Reading an antibody interface, mutation by mutation

The starting design is an antibody Fv, modelled against a largely helical surface of zinc finger SWIM domain-containing protein 7 homolog isoform X1 from Oppia nitens. Every structure and outcome here is a computed prediction, with no affinity measurement behind it.

Target sequence: MTSNCVQQLLEVLIEKIVKNDNKIADEVMENLVALFDTEMIEALELLDSDNVSKIVSNNNCRHIYQVESGEKSKTRPGRYFCLIDANYCSCDHFRKSLSDDSVLFCKHLIACKLSIAINSFKTITKTNEEMNDLWTKHILI

Starting design: VH: DVQLQESGPGLVKPSQSLSLTCTVTGYSITKYSTWNWIRQFPGNELEWMGYIDYDGDTIYNPSLKSRISITRDTSKNQFFLQLNPVTTEDTATYYCARPFTAYYGLGYWGQGTLVTVSA VL: DIKMTQSPSLMSASPGEKVTMTCSASSSGLNIYWYQQKPRSSPKPWIYLTSYLASGVPARFSGSGSGTSYSLTISSMEAEDAATYYCQQRRNGLSTFGAGTKLEIK

This is the structural model for those sequences.
């Protein structure tokens, strides 16, 4: 299945969630698992742990999504940044998929898209300067 | 970590009301999830009774629909079961539970509370 | 109405034996979930979405099935696996449990 087809199917499933009062019906969840397999399971764990944040600028002109994810052996979780409209994530798994000319949806990007669809995420306010720093460090590499 | 704890009277007389409380810590009952009641009969059979979700909407097992009410108090992070009237056939261990992910499989269970219905 | 039938209701296995228990639904449906319960404890999630092991579940466990027929398999029985296993199906927000399979160690 091509990446364009995967994106189109995901958009259909997301719309079904939104139209179902922002709730994931059982059949929609089954289709999401069929589409993304293990990445979907990992994305759901990120949602369950409340690890998705919407970062907004204090003038409310910009936003970016942060996903915290880490291994048990580390004292601090990794932080990954997602641009929803661009279908982009700063994680290595996503970046490698771009070099292979395959547009994969990593667990972080899937978690962000679902957290938006179910309207469940933390909100963090930052200054424009802090937003520029995040953008420079994690997006414009 | 999420923890659920059942509380309430262990003995109830037939024809009266059964009322139980589930106290939730480590997760807000107003975040995306469902808040479930399950009971286990003396023969070990499990029966899902119903849930109240994060919006306060309820779904009940049709076999109990005329007798069950599930409510919540978001300021105390608690949800409640009321079953009225009860008979001796309602003697069971009552659990509250929450799904692991977004309505999937009951991932977090309380330790259970035994309720005996007898004269 | 969903009706879940588990088979067998009781079984025994020696250490190292392969164990398979089944769960049948009255109608073709969504994925199912498995729970392990030991005496005086609440049920623990064991397998979700038919085949995905819950955190901490040993790799000797596996789940499979589709439509109306599902199974839980232990590739090599260990004493700690003695427990009662319940299946569950969810459809349209409603949940139904099977009657359970009690697994004993020989």
């Amino acid at each position: 299945m091509t990446s364009n087809c995967v994106q189109q199917l995901l958009e259909v499933l997301i719309e079904k969630i939104v139209k179902n009062d922002n709730k994931i019906a059982d059949e929609v969840m089954e289709n999401l698992v069929a589409l993304f397999d293990t990445e979907m399971i990992e994305a759901l764990e990120l949602l369950d742990s409340d690890n998705v944040s919407k970062i907004v600028s204090n003038n409310n002109c910009r936003h970016i999504y942060q996903v915290e994810s880490g291994e048990k052996s580390k004292t601090r979780p990794g932080r990954y940044f997602c641009l929803i409209d661009a279908n982009y994530c700063s994680c290595d798994h996503f970046r490698k998929s771009l070099s292979d000319d395959s547009v994969l949806f990593c667990k972080h990007l899937i978690a962000c898209k679902l957290s938006i669809a179910i309207n469940s995420f933390k909100t963090i306010t930052k200054t424009n300067e802090e937003m520029n720093d995040l953008w420079t460090k994690h997006i414009l590499i | 970590d999420v923890q659920l704890q059942e509380s309430g009277p262990g003995l109830v007389k037939p024809s009266q009301s059964l009322s139980l409380t589930c106290t939730v810590t480590g997760y807000s009952i107003t975040k995306y999830s469902t808040w479930n009641w399950i009971r286990q009969f003396p023969g070990n059979e499990l029966e899902w009774m119903g849930y109240i979700d994060y919006d306060g909407d309820t779904i009940y097992n049709p076999s109990l629909k005329s007798r069950i009410s599930i409510t919540r108090d978001t300021s105390k992070n608690q949800f409640f079961l009321q079953l009225n009237p009860v008979t001796t056939e309602d003697t069971a261990t009552y659990y509250c539970a929450r799904p692991f992910t977004a309505y999937y499989g009951l991932g977090y269970w309380g330790q259970g509370t035994l309720v005996t219905v007898s004269a | 109405d969903i009706k879940m039938t588990q088979s067998p209701s009781l079984m025994s296995a020696s250490p190292g034996e392969k164990v398979t228990m089944t769960c049948s639904a009255s109608s073709s449906g969504l994925n199912i979930y498995w729970y392990q319960q030991k005496p005086r404890s609440s049920p623990k999630p064991w397998i979700y979405l038919t085949s995905y092991l819950a955190s901490g579940v040993p790799a000797r466990f596996s789940g499979s099935g589709s439509g109306t027929s599902y199974s839980l398999t232990i590739s090599s029985m260990e004493a700690e696996d003695a427990a009662t296993y319940y299946c569950q199906q969810r459809r349209n927000g409603l949940s139904t449990f099977g009657a359970g399979t009690k697994l004993e160690i020989k």

Antibody residues are marked HC (heavy chain) or LC (light chain), and numbering runs sequentially along each chain shown.

HC D53, D55 and D57 form salt bridges with target K23, while HC Y32 and Y54 rest against it. Elsewhere the charges are reversed: HC K31 pairs with target D50, HC R98 with target D48, and LC R90 with target D26. HC CDR3 lies against target M29, L44 and E45, and LC CDR2 covers target V33 and I41. Each mutant is made from and compared with the baseline, the best design so far, and only an improvement is carried forward.

What happens with HC Y32F and F100I together? HC Y32 touches target K23 and I118 and hydrogen-bonds to the target's I24 backbone, while HC F100 leans on target E45.

Prediction: The pair is damaging. HC F32 touches target I24 and I118 without the hydrogen bond, and HC I100 shifts to target D48. The missing hydroxyl may matter, but either mutation could be responsible.

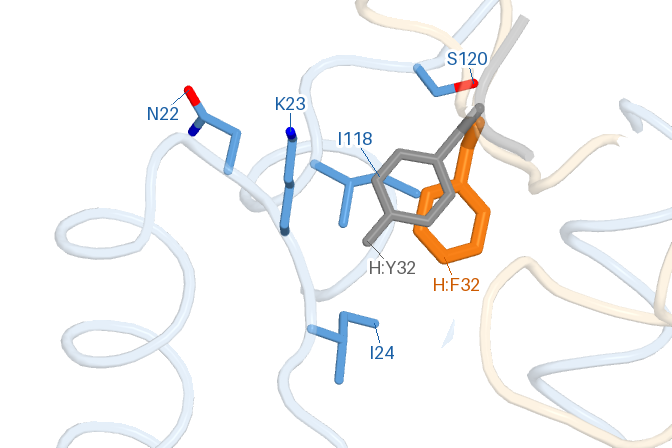
HC Y32F is shown near target K23, I24 and I118, with the old side chain gray, the new one orange and target residues blue. Here and below, any dashes link polar atoms that lie close in one sampled model; only those that persist from model to model count as bonds in the text.

How about HC K31L with LC R90D? The original residues form salt bridges with target D50 and D26, respectively.

Prediction: This mutant is damaging, and its placement on the target is uncertain. Removing positive partners from acidic residues, and adding a negative charge, plausibly hurts, though the two effects cannot be separated.

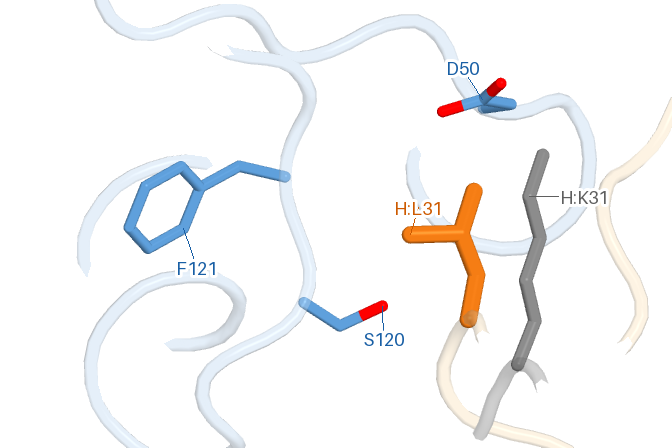
HC K31L is shown with target D50, S120 and F121.

What does HC Y32S do alone? It replaces the ring that contacts target K23, I24 and I118 with a small polar side chain.

Prediction: Serine is damaging. No reliable arrangement of the complex emerges, but serine is probably too short to reproduce either tyrosine's packing or its hydrogen bond.

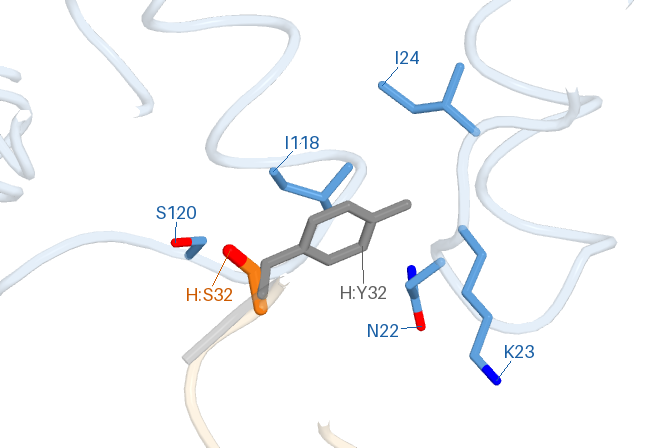
HC Y32S appears beside target K23, I24 and I118.

Suppose HC Y32V comes with HC R98N, changing both that tyrosine and the arginine paired with target D48. What follows?

Prediction: The combination is severely damaging. Its contacts cannot be modelled with confidence. Losing aromatic packing and a salt bridge at once may explain the size of the drop.

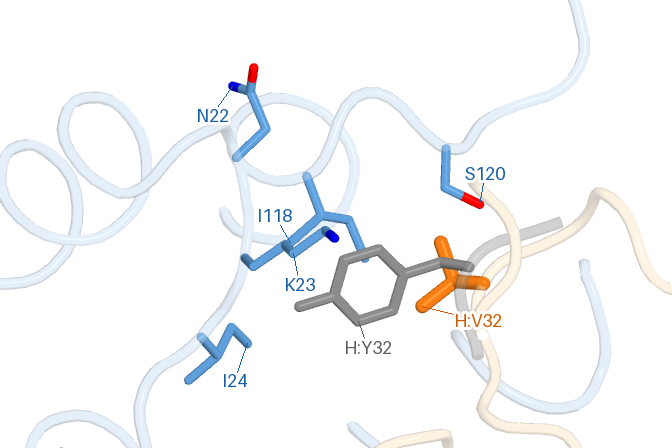
HC Y32V is drawn with target K23, I24 and I118.

What do you expect from HC F100E plus Y104W? The phenylalanine meets target E45, and the tyrosine meets target M29 and L44.

Prediction: Together they are damaging. HC E100 sits against target D48, while HC W104 contacts target I24, A25, D26 and M29 and leaves L44. Repulsion between the acids is a likely cost, although tryptophan may contribute.

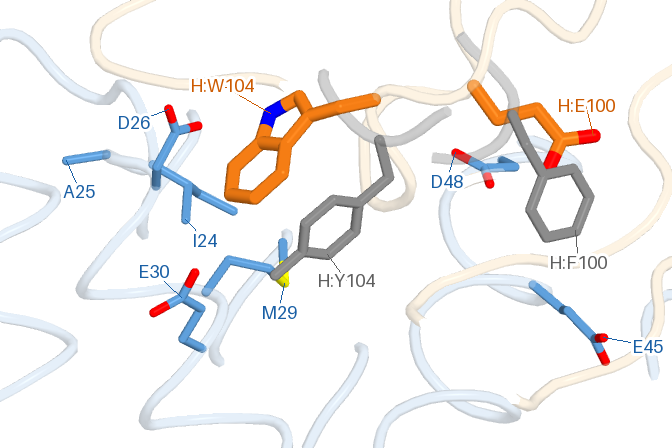
HC Y104W and F100E are shown with target I24, D26, M29, E45 and D48.

How does HC R98H fare, changing only the residue that bridges to target D48?

Prediction: Histidine is damaging here. It makes no lasting target contact, and the packing of HC Y32 on target K23 and HC F100 on target E45 also disappears. Arginine's reach and charge, which both histidine and asparagine largely lack, seem to steady the wider interface.

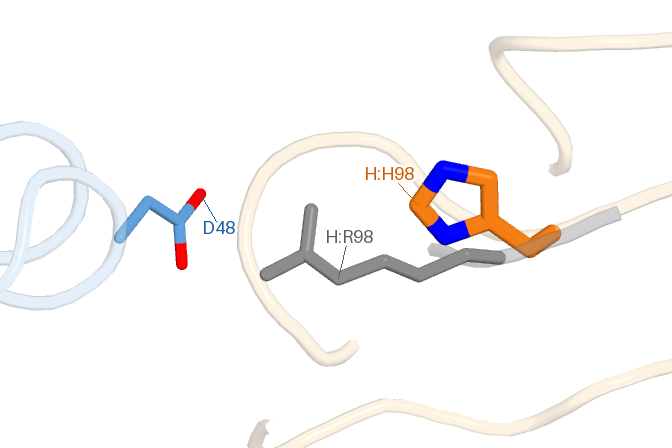
HC R98H appears with target D48.

What about HC Y27E with T101L? HC Y27 only grazes target D48, while HC T101 rests on target L44 and D48.

Prediction: This pair is strongly advantageous and becomes the baseline. HC L101 keeps threonine's contacts, reaches target L47 and makes a backbone hydrogen bond to target D48. The LC G93 backbone also gains a hydrogen bond to target D26. Leucine may fill the hydrophobic patch better, but this mutant alone cannot divide the credit.

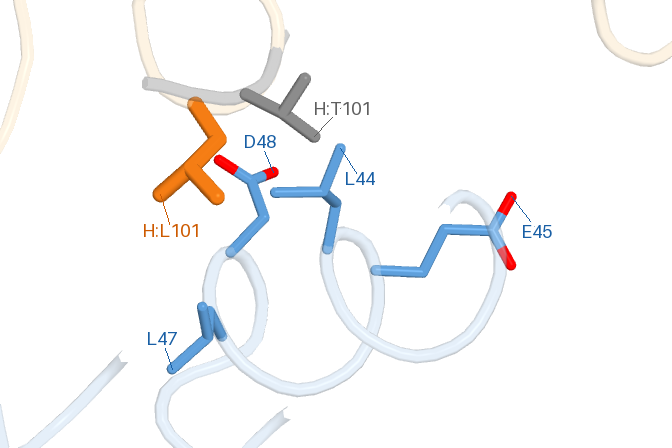
HC T101L is shown with target L44, L47 and D48.

What is the effect of HC F100P? In this baseline, the phenylalanine only brushes target D48.

Prediction: Proline is severely damaging. It too only brushes target D48, while HC L101 loses target L44 and LC N31 gains packing and a hydrogen bond with target E30. These shifts hardly explain so large a loss; proline may distort the loop backbone.

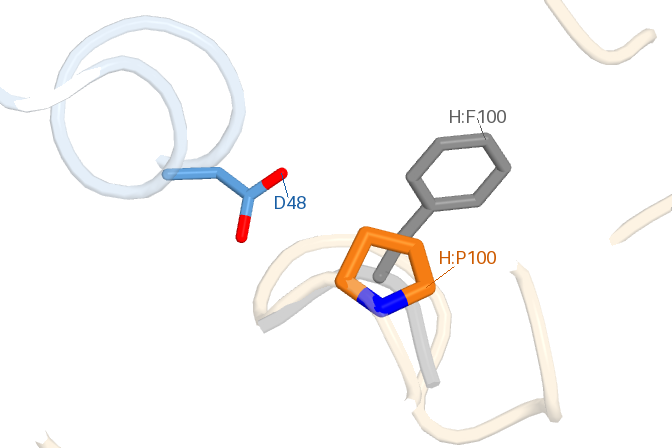
HC F100P is drawn beside target D48.

What if HC E27Y restores the original tyrosine? The glutamate has no persistent contact with the target.

Prediction: The reversal is damaging, so HC E27 stays. Tyrosine again grazes target D48, and the backbones of LC N92 and G93 lose their hydrogen bonds to target D26. Glutamate therefore appears to contribute alongside HC L101, perhaps indirectly through how the antibody sits.

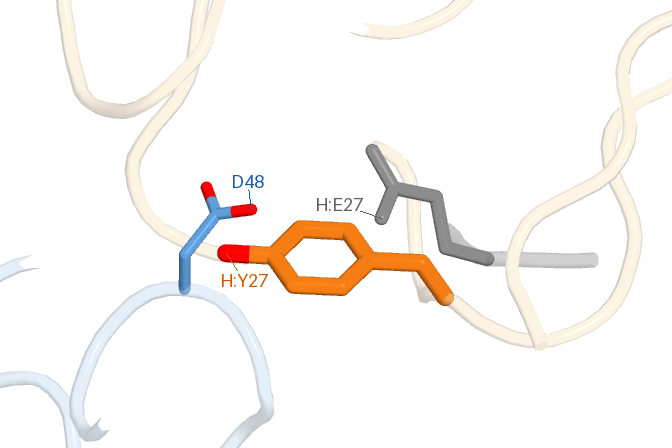
HC E27Y is shown with target D48.

How does LC N31L compare? The asparagine makes only glancing contact with target E30.

Prediction: Leucine is tolerated, with essentially no change, and is not kept. It lies against target D26 and E30, where a nonpolar side chain probably gains little from acidic neighbours.

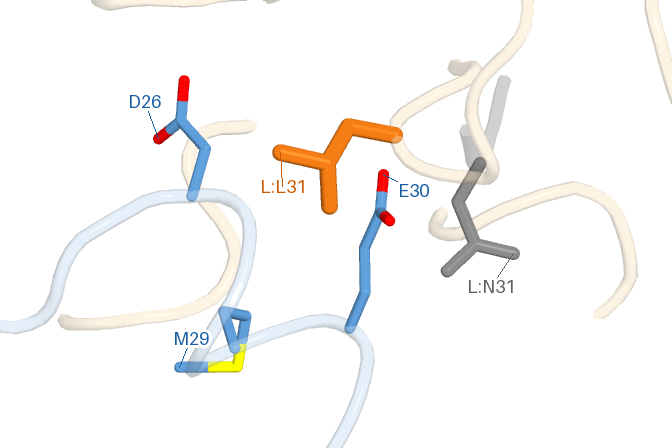
LC N31L appears near target D26, M29 and E30.

What comes of HC Y54H, which exchanges the ring resting on target K23?

Prediction: The exchange is advantageous and joins the baseline. HC H54 still rests on target K23. Elsewhere, HC Y104 gains a hydrogen bond to the target's I24 backbone and contact with target D26, while HC L101 loses target L44. The local contact does not explain the gain, which may reflect a resettling of the interface.

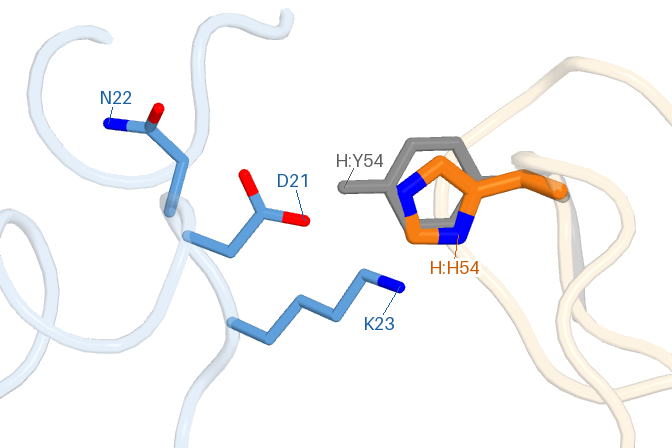
HC Y54H is shown with target D21, N22 and K23.

What would HC Y104F do? This tyrosine now hydrogen-bonds to the target's I24 backbone and touches target D26.

Prediction: It is tolerated, leaving things about level and the baseline unchanged. HC F104 settles against target M29, I41 and L44, and HC K31 gains contact with target D48. Hydrophobic packing may offset the lost hydrogen bond.

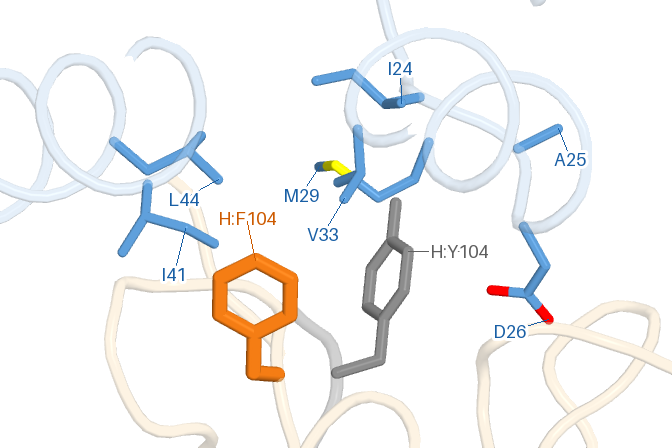
HC Y104F is drawn with target I24, D26, M29, I41 and L44.

And LC N31L on the present baseline, where asparagine hydrogen-bonds to target E30 through both backbone and side chain?

Prediction: Again the mutation is tolerated without benefit and is left behind. Leucine contacts target D26 and E30, apparently trading hydrogen bonds for packing of similar worth.

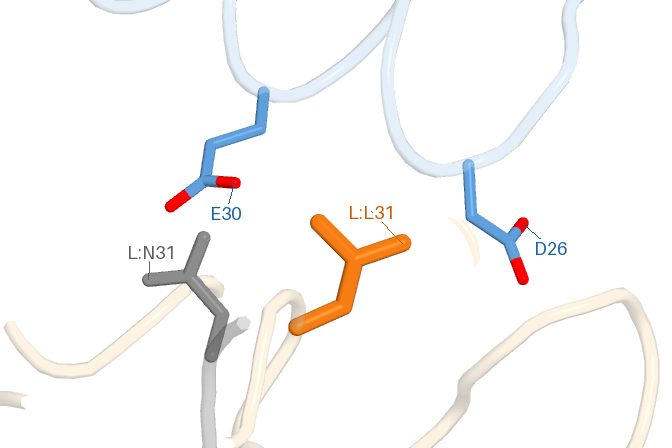
LC N31L is shown beside target D26 and E30.

Where does LC S55E lead? This serine in CDR2 has no regular partner on the target.

Prediction: Glutamate is tolerated, but makes no real difference and is not retained. It forms a salt bridge with target K72, while LC Y52 loses its packing on target V33. The gain and loss may cancel.

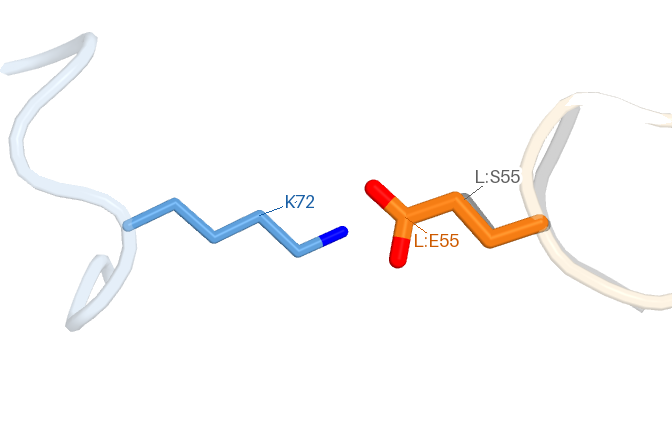
LC S55E appears with target K72.

The best design overall carries HC Y27E, Y54H and T101L. This set is predicted to be strongly advantageous relative to the start, and its interface is modelled with confidence.

Final design: VH: DVQLQESGPGLVKPSQSLSLTCTVTGESITKYSTWNWIRQFPGNELEWMGYIDHDGDTIYNPSLKSRISITRDTSKNQFFLQLNPVTTEDTATYYCARPFLAYYGLGYWGQGTLVTVSA VL: DIKMTQSPSLMSASPGEKVTMTCSASSSGLNIYWYQQKPRSSPKPWIYLTSYLASGVPARFSGSGSGTSYSLTISSMEAEDAATYYCQQRRNGLSTFGAGTKLEIK

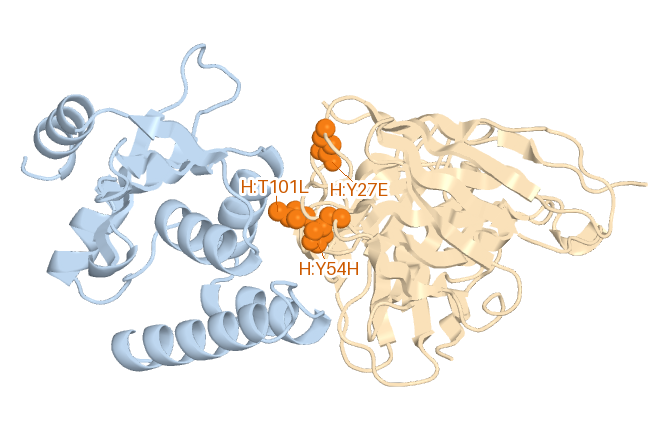
The final complex is shown with the target pale blue, the antibody pale orange and the side chains of HC Y27E, Y54H and T101L as orange spheres.

What, then, does this target want from a binder? The predictions favor matched charges: HC R98 for target D48 and, judging from a paired mutant, HC K31 and LC R90 for target D50 and D26. HC D53, D55 and D57 remain around target K23, though their importance is untested. Nearby, the predictions favor tyrosine at HC 32 and histidine over tyrosine at HC 54. They also favor leucine at HC 101, against target L47 and D48, together with glutamate at HC 27.

HC 104 accepts tyrosine or phenylalanine, while leucine at LC 31 and glutamate at LC 55 make new contacts without predicted benefit. The changes to avoid are shrinking HC Y32, removing the positive partners of the target's acids, and putting proline, or probably an acid, at HC 100.